Mutations in an antibody Fv modelled against ribosomal protein bS20

Arginine is the most distinctive residue of the site examined here, recurring along a mostly helical surface of the small ribosomal subunit protein bS20 from Chloroflexota. Its side chain offers a binder both a positively charged tip and a nonpolar stem.

Target sequence: MPNTKKNPSALKVERRDARKAIYRGIVRSSTRTEIKKVRSLIAAGKLTEAEEALRPALSALDKAAEKGVIHKNNAARRKSRLVAALSKAKELS

Starting Fv: VH: EVKLVESGGGLVQPGGSRKLSCAASGFTISYSEMAWVRQAPGKGPEWVAFILGVGDSKYYADTVTGRFTISRENAKNTLYLEMSSLRSEDTAMYYCAREVDWDLNDEYKVYWGQGTSVTVSS VL: DVVMTQTPLSLPVSLGDQASISCRSSQSLLDIDDDNSLHWYLQKPGQSPKLLIYKASNRASGVPDRFSGSGSGTDFTLKISRVEAEDLGVYFCSQDYIVPYTFGGGTKLEIK

This is the structural model for those sequences.
Amino acid sequence: MPNTKKNPSALKVERRDARKAIYRGIVRSSTRTEIKKVRSLIAAGKLTEAEEALRPALSALDKAAEKGVIHKNNAARRKSRLVAALSKAKELS
Amino acid sequence: EVKLVESGGGLVQPGGSRKLSCAASGFTISYSEMAWVRQAPGKGPEWVAFILGVGDSKYYADTVTGRFTISRENAKNTLYLEMSSLRSEDTAMYYCAREVDWDLNDEYKVYWGQGTSVTVSS
Amino acid sequence: DVVMTQTPLSLPVSLGDQASISCRSSQSLLDIDDDNSLHWYLQKPGQSPKLLIYKASNRASGVPDRFSGSGSGTDFTLKISRVEAEDLGVYFCSQDYIVPYTFGGGTKLEIK
């Protein structure tokens, strides 16, 4: 059964799904950036800067979980690992 | 050198209880993600209990939920697994494990103890 | 819980053969940092599992380059280019993307 033309409702759904995918991609990318910033500052020994970067990274993880972009248990795992990494670095400095 | 030493295993009757210990050295347990892994004879390993490095959030496999409790005592640098309502299917070697997601070299590592045996039998 | 399905369950080989082991997860393991939270272990009789490959494709320290991992998302493969006697044992995939972490059912690599 050939159907080369979509009805208006099907086209609306396709556009909505595309916007959601772009939005989820932006949330993932920005969250990744915040995490990498903290990790890079710790590796460089810039612990005061790492502390300043930590709160935005934790917030980004919470927001990503709240929006369903990542699972809440993944967010919990990543937050715990970031805080632990900074705490360990501060003890060793 | 990171070292994990389990103890507290042995023979237990069905319905009984047992508390396992894992003495850690070479690192501070208070910041570490820690777990218990068990392996029944002739079977694959199973992650059974987890405690996150910060915040002490605890997670359990469905097979042990409500019966096992993971905890740590930071002053003694020791991880615990309290097991209750034990069943024959809980018979296994129990390993303490430490997971490190990143270090300064961005390397993933897992450290294992040598295990302590728990046998649940009449 | 994330279900990890390994195939085959048993893989008979001759020494020098190429071996390939598959692991499929019930959901994507691609983490927010673009790493796949999928790891491979080898367990020999009487020993705890030892890490071979972490984050799908990175060899752990001391692991020979004949071991390689690939895949992303839900489908992962471990390959051994030339099987040696020391490679025999049971291979497990494991995910640490979501607690509780889970293992695959294992693949026994054994002599034909």

All structures and binding changes described here are computational predictions, not experimental observations. Binder residues are marked HC (heavy chain) or LC (light chain) and numbered sequentially along each chain; unmarked residues belong to the target. Each round was compared with the incumbent, the best design up to that point, beginning with the starting Fv.

Round 1. LC D33M replaced an aspartate in CDR-L1, whose contacts were unknown because the starting Fv could not be placed reliably on the target. The mutation was predicted to be strongly beneficial, and the variant became the incumbent. The methionine lay against target R32, I35, K36 and R78. A flexible, nonpolar side chain probably suited this patch because it could cover the isoleucine and the stems of the basic residues, which a short, charged aspartate does poorly.

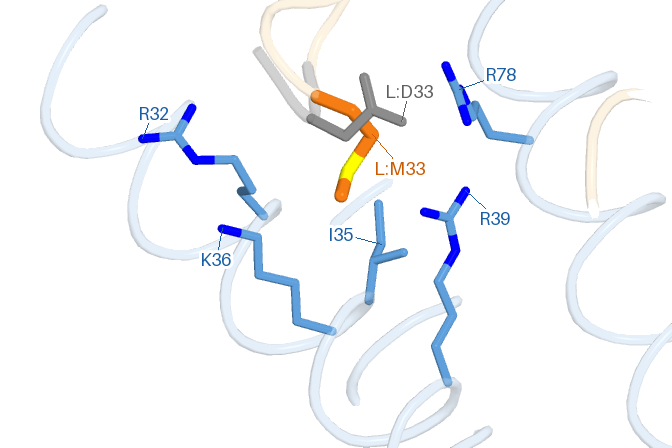
LC D33M beside target R32, I35, K36, R39 and R78, with the old side chain in gray, the new one in orange and target residues in blue. The close-ups each come from a single predicted structure, whose polar contacts are dashed; the text follows the consensus of the predictions, so the two can differ.

Round 2. HC G53A added a methyl group to a CDR-H2 glycine that made a backbone hydrogen bond with target S80. The modelled interaction got stronger, and the mutation was carried forward. The alanine kept that bond and added no contact of its own. Elsewhere, HC Y31 reached K88 and HC D101 paired with R39, while LC I32 left R78 and LC Y97 lost its backbone bond to N74. Alanine may have steadied the loop by restricting its backbone, although the contacts did not establish this.

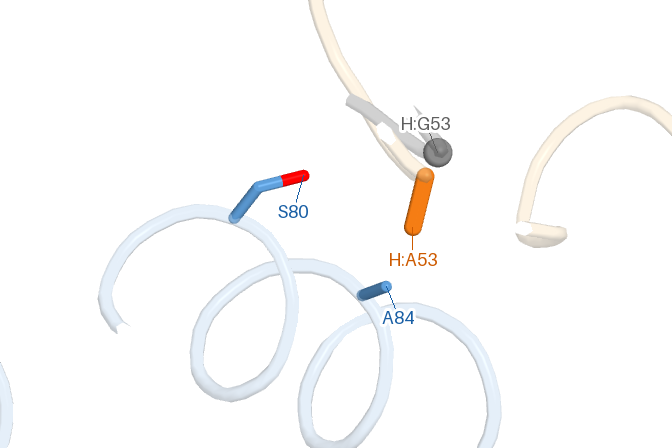
HC G53A with target S80 and A84.

Round 3. LC M33Q put a polar amide in place of the methionine resting on target R32, I35 and K36. The change was predicted to be strongly deleterious, and methionine was retained. Glutamine formed a hydrogen bond to R78 but gave up the packing, and several HC contacts also disappeared. Since the two side chains are similar in length, nonpolar character appeared to matter more here than reach alone.

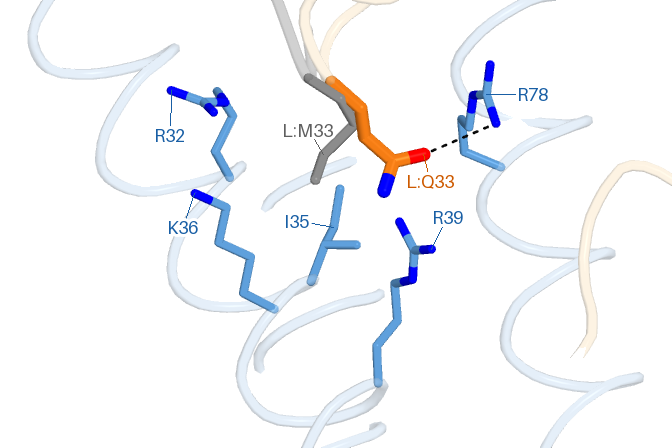
LC M33Q with target R32, I35, K36, R39 and R78.

Round 4. HC L52F enlarged a CDR-H2 leucine that nestled against target A76, R77 and S80. The modelled interaction became much weaker, so the incumbent stood. No dependable pose was obtained for the variant. A plausible explanation was that the rigid aromatic ring could not fit where leucine sat close to the helix.

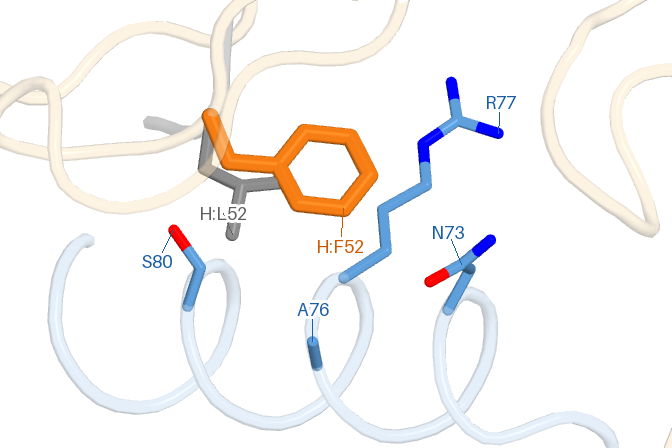
HC L52F, overlaid on the earlier design's pose, with target N73, A76, R77 and S80.

Round 5. HC D101F removed a CDR-H3 aspartate that formed salt bridges with target R39, R78 and R81 and also packed against R81. The mutation was predicted to be neutral and was not adopted. Phenylalanine preserved only the R81 packing. HC D106 took up a salt bridge with R39, while HC E99 lost its bridge to R81 and HC W102 moved off R39. The aspartate's charge thus seemed dispensable, perhaps because a ring can also lie against arginine and another acid was close by.

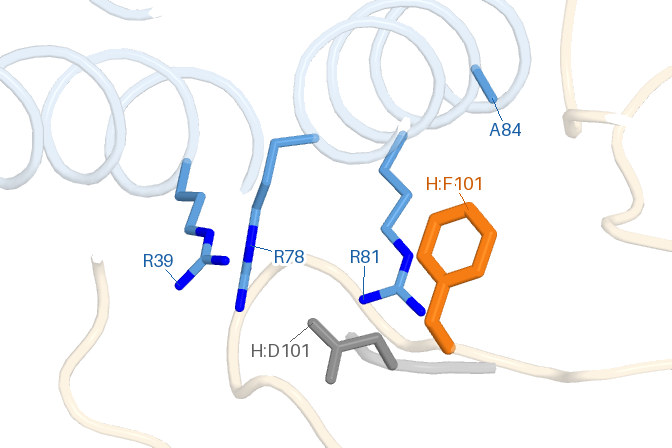
HC D101F with target R39, R78, R81 and A84.

Round 6. HC V54E + HC E99P changed both CDR-H2 and CDR-H3. The valine had made a backbone hydrogen bond with target S80 and covered S80, V83 and A84, and the glutamate had formed salt bridges with R77 and R81. Together the mutations were predicted to be strongly deleterious, and both were discarded. The model gave no credible arrangement of the complex. A charge on a largely nonpolar patch, the removal of an arginine partner or a proline distorting the loop could each have been responsible.

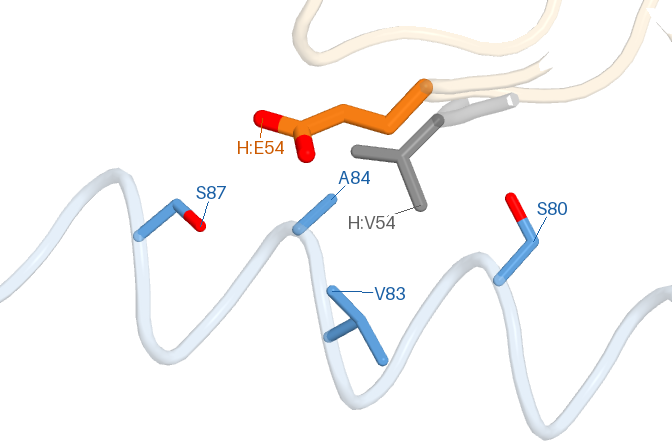
HC V54E with target S80, V83, A84 and S87.

Round 7. HC Y31S + LC M33D shortened a CDR-H1 tyrosine and restored the original CDR-L1 aspartate. The tyrosine had stretched across target A84, S87, K88 and E91, hydrogen bonding to E91, while the methionine had covered R32, I35 and K36. The modelled interaction was far weaker, and the pair was rejected. The binder again lacked a reliable placement. Given round 1, the aspartate might have been enough to cause this, so the cost of losing the tyrosine remained unknown.

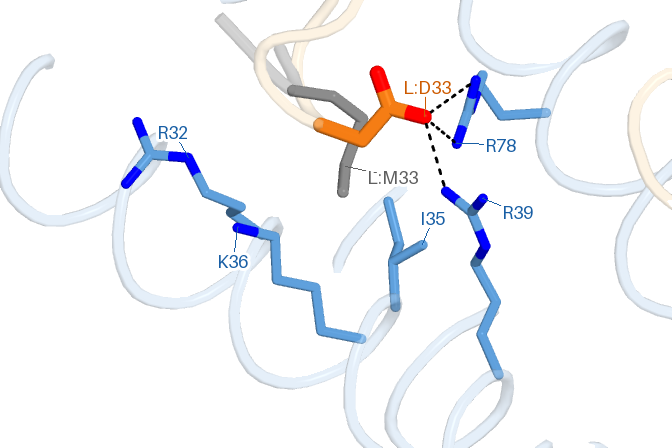
LC M33D with target R32, I35, K36, R39 and R78.

Round 8. LC D96N + LC Y101D moved a negative charge within CDR-L3. The aspartate had engaged target R77 through a salt bridge and a backbone hydrogen bond, and the tyrosine had leaned on the same arginine. The combination was predicted to be beneficial and became the new incumbent. LC N96 kept the backbone bond, and LC D101 now supplied the salt bridge. HC W102 gained packing on L82, LC Y97 recovered its bond to N74, and HC D106 replaced HC D101 as the partner of R39; HC F50 lost contact with R77, and HC E99 its bridge to R81. The relocated acid may have met R77 at a better angle, but neither mutation was tested alone.

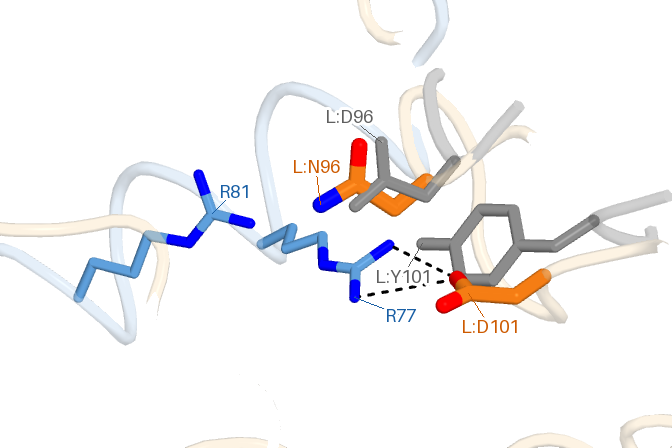
LC D96N + LC Y101D with target R77 and R81.

Round 9. LC N96E returned an acid to the position that made a backbone hydrogen bond with target R77. The modelled interaction was about as strong as before, and asparagine stayed. Glutamate held the backbone bond and added a salt bridge to R81, and HC D101 paired with R78. Packing was lost, however, between HC Y31 and A84, HC E33 and R81, and HC W102 and L82, which may have offset the extra charge pairing.

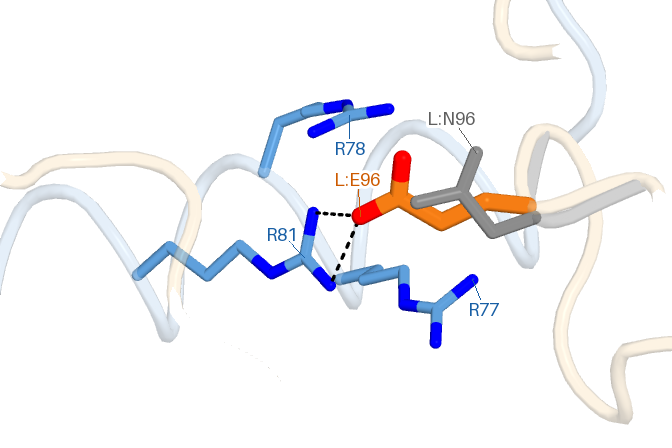
LC N96E with target R77, R78 and R81.

Round 10. LC V99L lengthened a CDR-L3 valine that touched target N73 and R77 and made a backbone hydrogen bond with N73. This was predicted to be neutral, leaving the incumbent in place. Leucine retained the bond and the R77 contact but no longer packed against N73. LC I32 reached R78, while HC W102 slipped off R39 and L82. Either aliphatic residue apparently served, possibly because the backbone bond did not depend on the side chain.

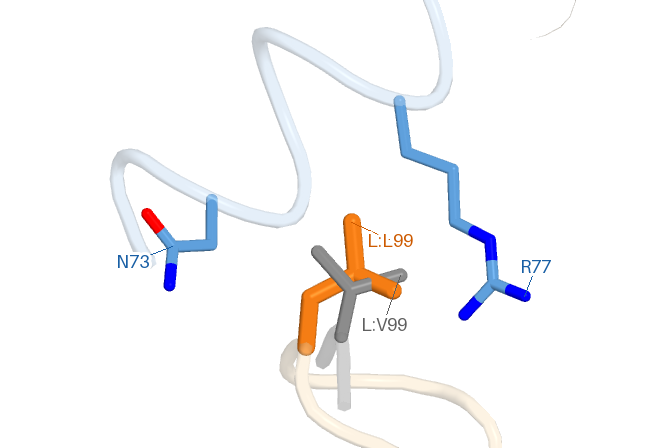
LC V99L with target N73 and R77.

Round 11. LC Y97S + LC I98F altered adjacent CDR-L3 residues. The tyrosine had rested on target N74 and bonded to it through the backbone, and the isoleucine had contacted H71. The modelled interaction got weaker, and neither mutation was kept. Serine preserved only the backbone bond, whereas phenylalanine spread over H71, N73 and N74. In the other chain, HC E33 and HC A53 gained contacts around S80, but HC Y31 lost its packing on A84 and K88 and its hydrogen bond to E91. The binder may have shifted at the expense of that tyrosine, though the effect could not be assigned to one mutation.

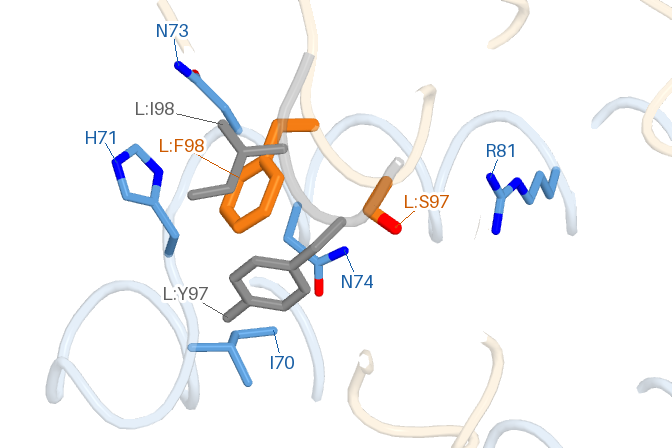
LC Y97S + LC I98F with target I70, H71, N73, N74 and R81.

Round 12. HC D103E + LC Y97L changed a CDR-H3 aspartate that only grazed target R39, along with the tyrosine on N74. The pair was predicted to be neutral and was set aside. Leucine reproduced the tyrosine's contacts, and glutamate made a backbone hydrogen bond with R39, a salt bridge with R78 and packing contacts with R81 and L82. HC L104 met R39, HC W102 traded R39 and L82 for K88, and LC I32 left I70. CDR-H3 seemed to have exchanged one set of contacts for another of similar value.

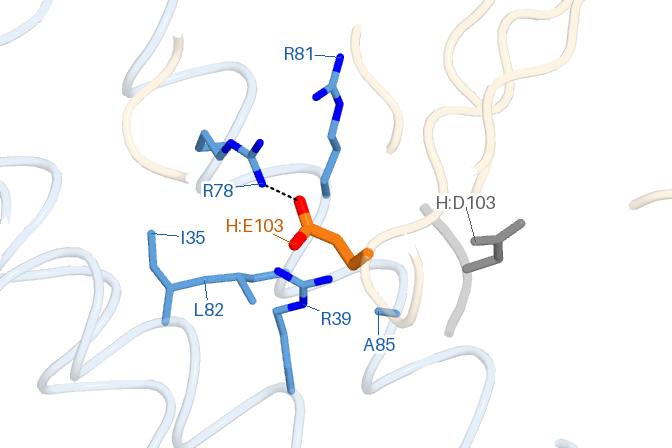
HC D103E, with the old binder overlaid on the new pose, beside target I35, R39, R78, R81, L82 and A85.

Round 13. LC Y97L was made alone, again replacing the tyrosine that packed and bonded at target N74. The modelled interaction was essentially unchanged, and tyrosine remained. Leucine kept both interactions, and only the contact between LC I32 and I70 was lost. The aromatic ring and its hydroxyl therefore appeared unnecessary for covering N74.

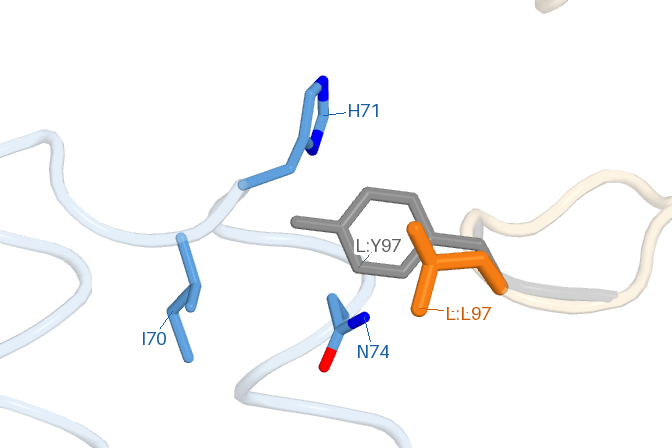
LC Y97L with target I70, H71 and N74.

Round 14. HC D103E was made alone, extending the aspartate that brushed target R39. It was predicted to be neutral and was not carried forward. The glutamate likewise made only marginal contact with R39. The extensive contacts of round 12 did not recur, suggesting that they reflected an alternative loop arrangement that the longer acid did not reliably produce.

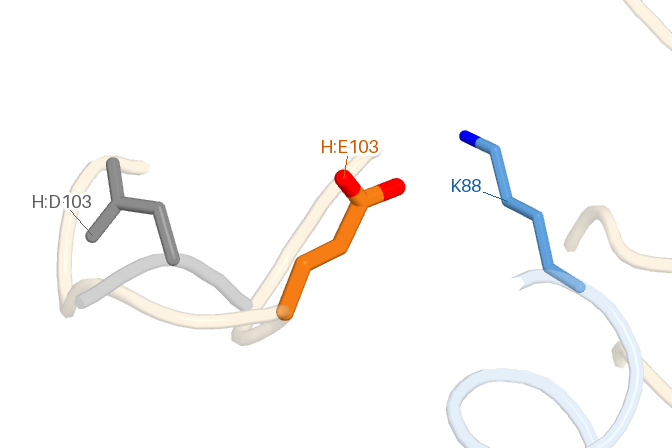
HC D103E with target K88.

Round 15. HC L52T put a smaller, more polar residue in place of the leucine against target A76, R77 and S80. The modelled interaction weakened sharply, and leucine was kept. Threonine scarcely reached S80, HC V54 lost its packing on S80, and LC V99 lost its packing on N73. Taken with round 4, this pointed to a close-fitting space that threonine underfilled and phenylalanine probably crowded.

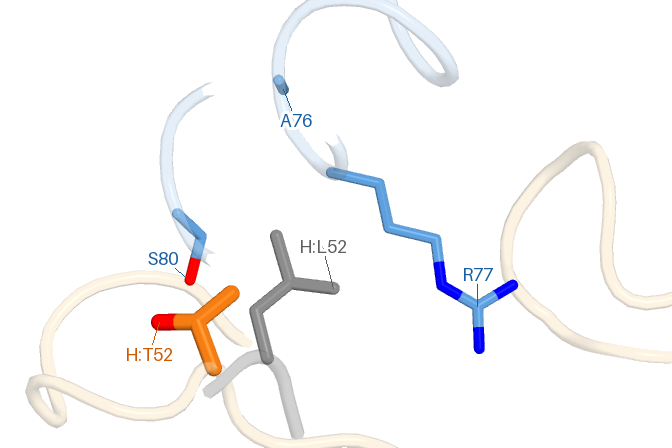
HC L52T with target A76, R77 and S80.

Round 16. HC S57E introduced an acid at a CDR-H2 serine with no persistent target contact. The mutation was predicted to be neutral, and the incumbent was unchanged. Glutamate came only fleetingly near A76 and formed no salt bridge, so the added charge presumably had no partner to work with.

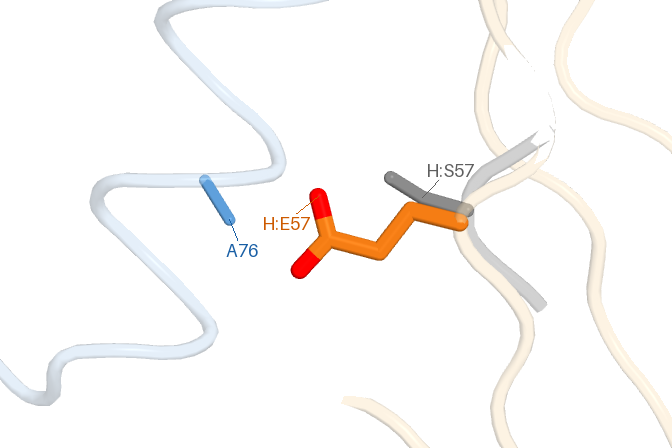
HC S57E with target A76.

The best design was the round 8 variant, carrying HC G53A + LC D33M + LC D96N + LC Y101D. It was predicted to be a large improvement on the starting Fv, although its interface was modelled with only moderate confidence.

Final Fv: VH: EVKLVESGGGLVQPGGSRKLSCAASGFTISYSEMAWVRQAPGKGPEWVAFILAVGDSKYYADTVTGRFTISRENAKNTLYLEMSSLRSEDTAMYYCAREVDWDLNDEYKVYWGQGTSVTVSS VL: DVVMTQTPLSLPVSLGDQASISCRSSQSLLDIMDDNSLHWYLQKPGQSPKLLIYKASNRASGVPDRFSGSGSGTDFTLKISRVEAEDLGVYFCSQNYIVPDTFGGGTKLEIK

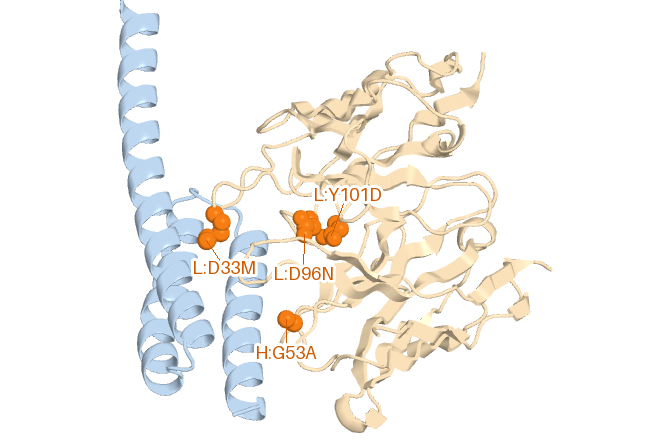
The whole final complex, with the target in pale blue, the binder in pale orange and side chains that differ from the start as orange spheres.

Overall, the predictions favored well-fitted nonpolar side chains on this basic target. The clearest preferences were for methionine at LC 33, over target R32, I35 and K36, and leucine at HC 52, against A76, R77 and S80. Alanine was preferred to glycine at HC 53. HC V54 on V83 and A84 and HC Y31 along A84 to E91 extended the packing, though they were changed only in pairs, and LC 97 and LC 99 both accepted leucine while keeping their backbone bonds to N74 and N73.

Acids complemented this packing: HC E33, HC E99 and LC D101 paired with R77, HC E33 and HC D101 with R81, HC D106 with R39, LC D31 with R78, and LC D34 with R28 and R32. In CDR-L3, the model favored LC N96 with LC D101, while further acids at LC 96 or HC 57 brought no predicted gain. The predictions argued against polar or charged residues at LC 33, a bulkier or smaller residue at HC 52, and the combinations HC V54E + HC E99P and LC Y97S + LC I98F.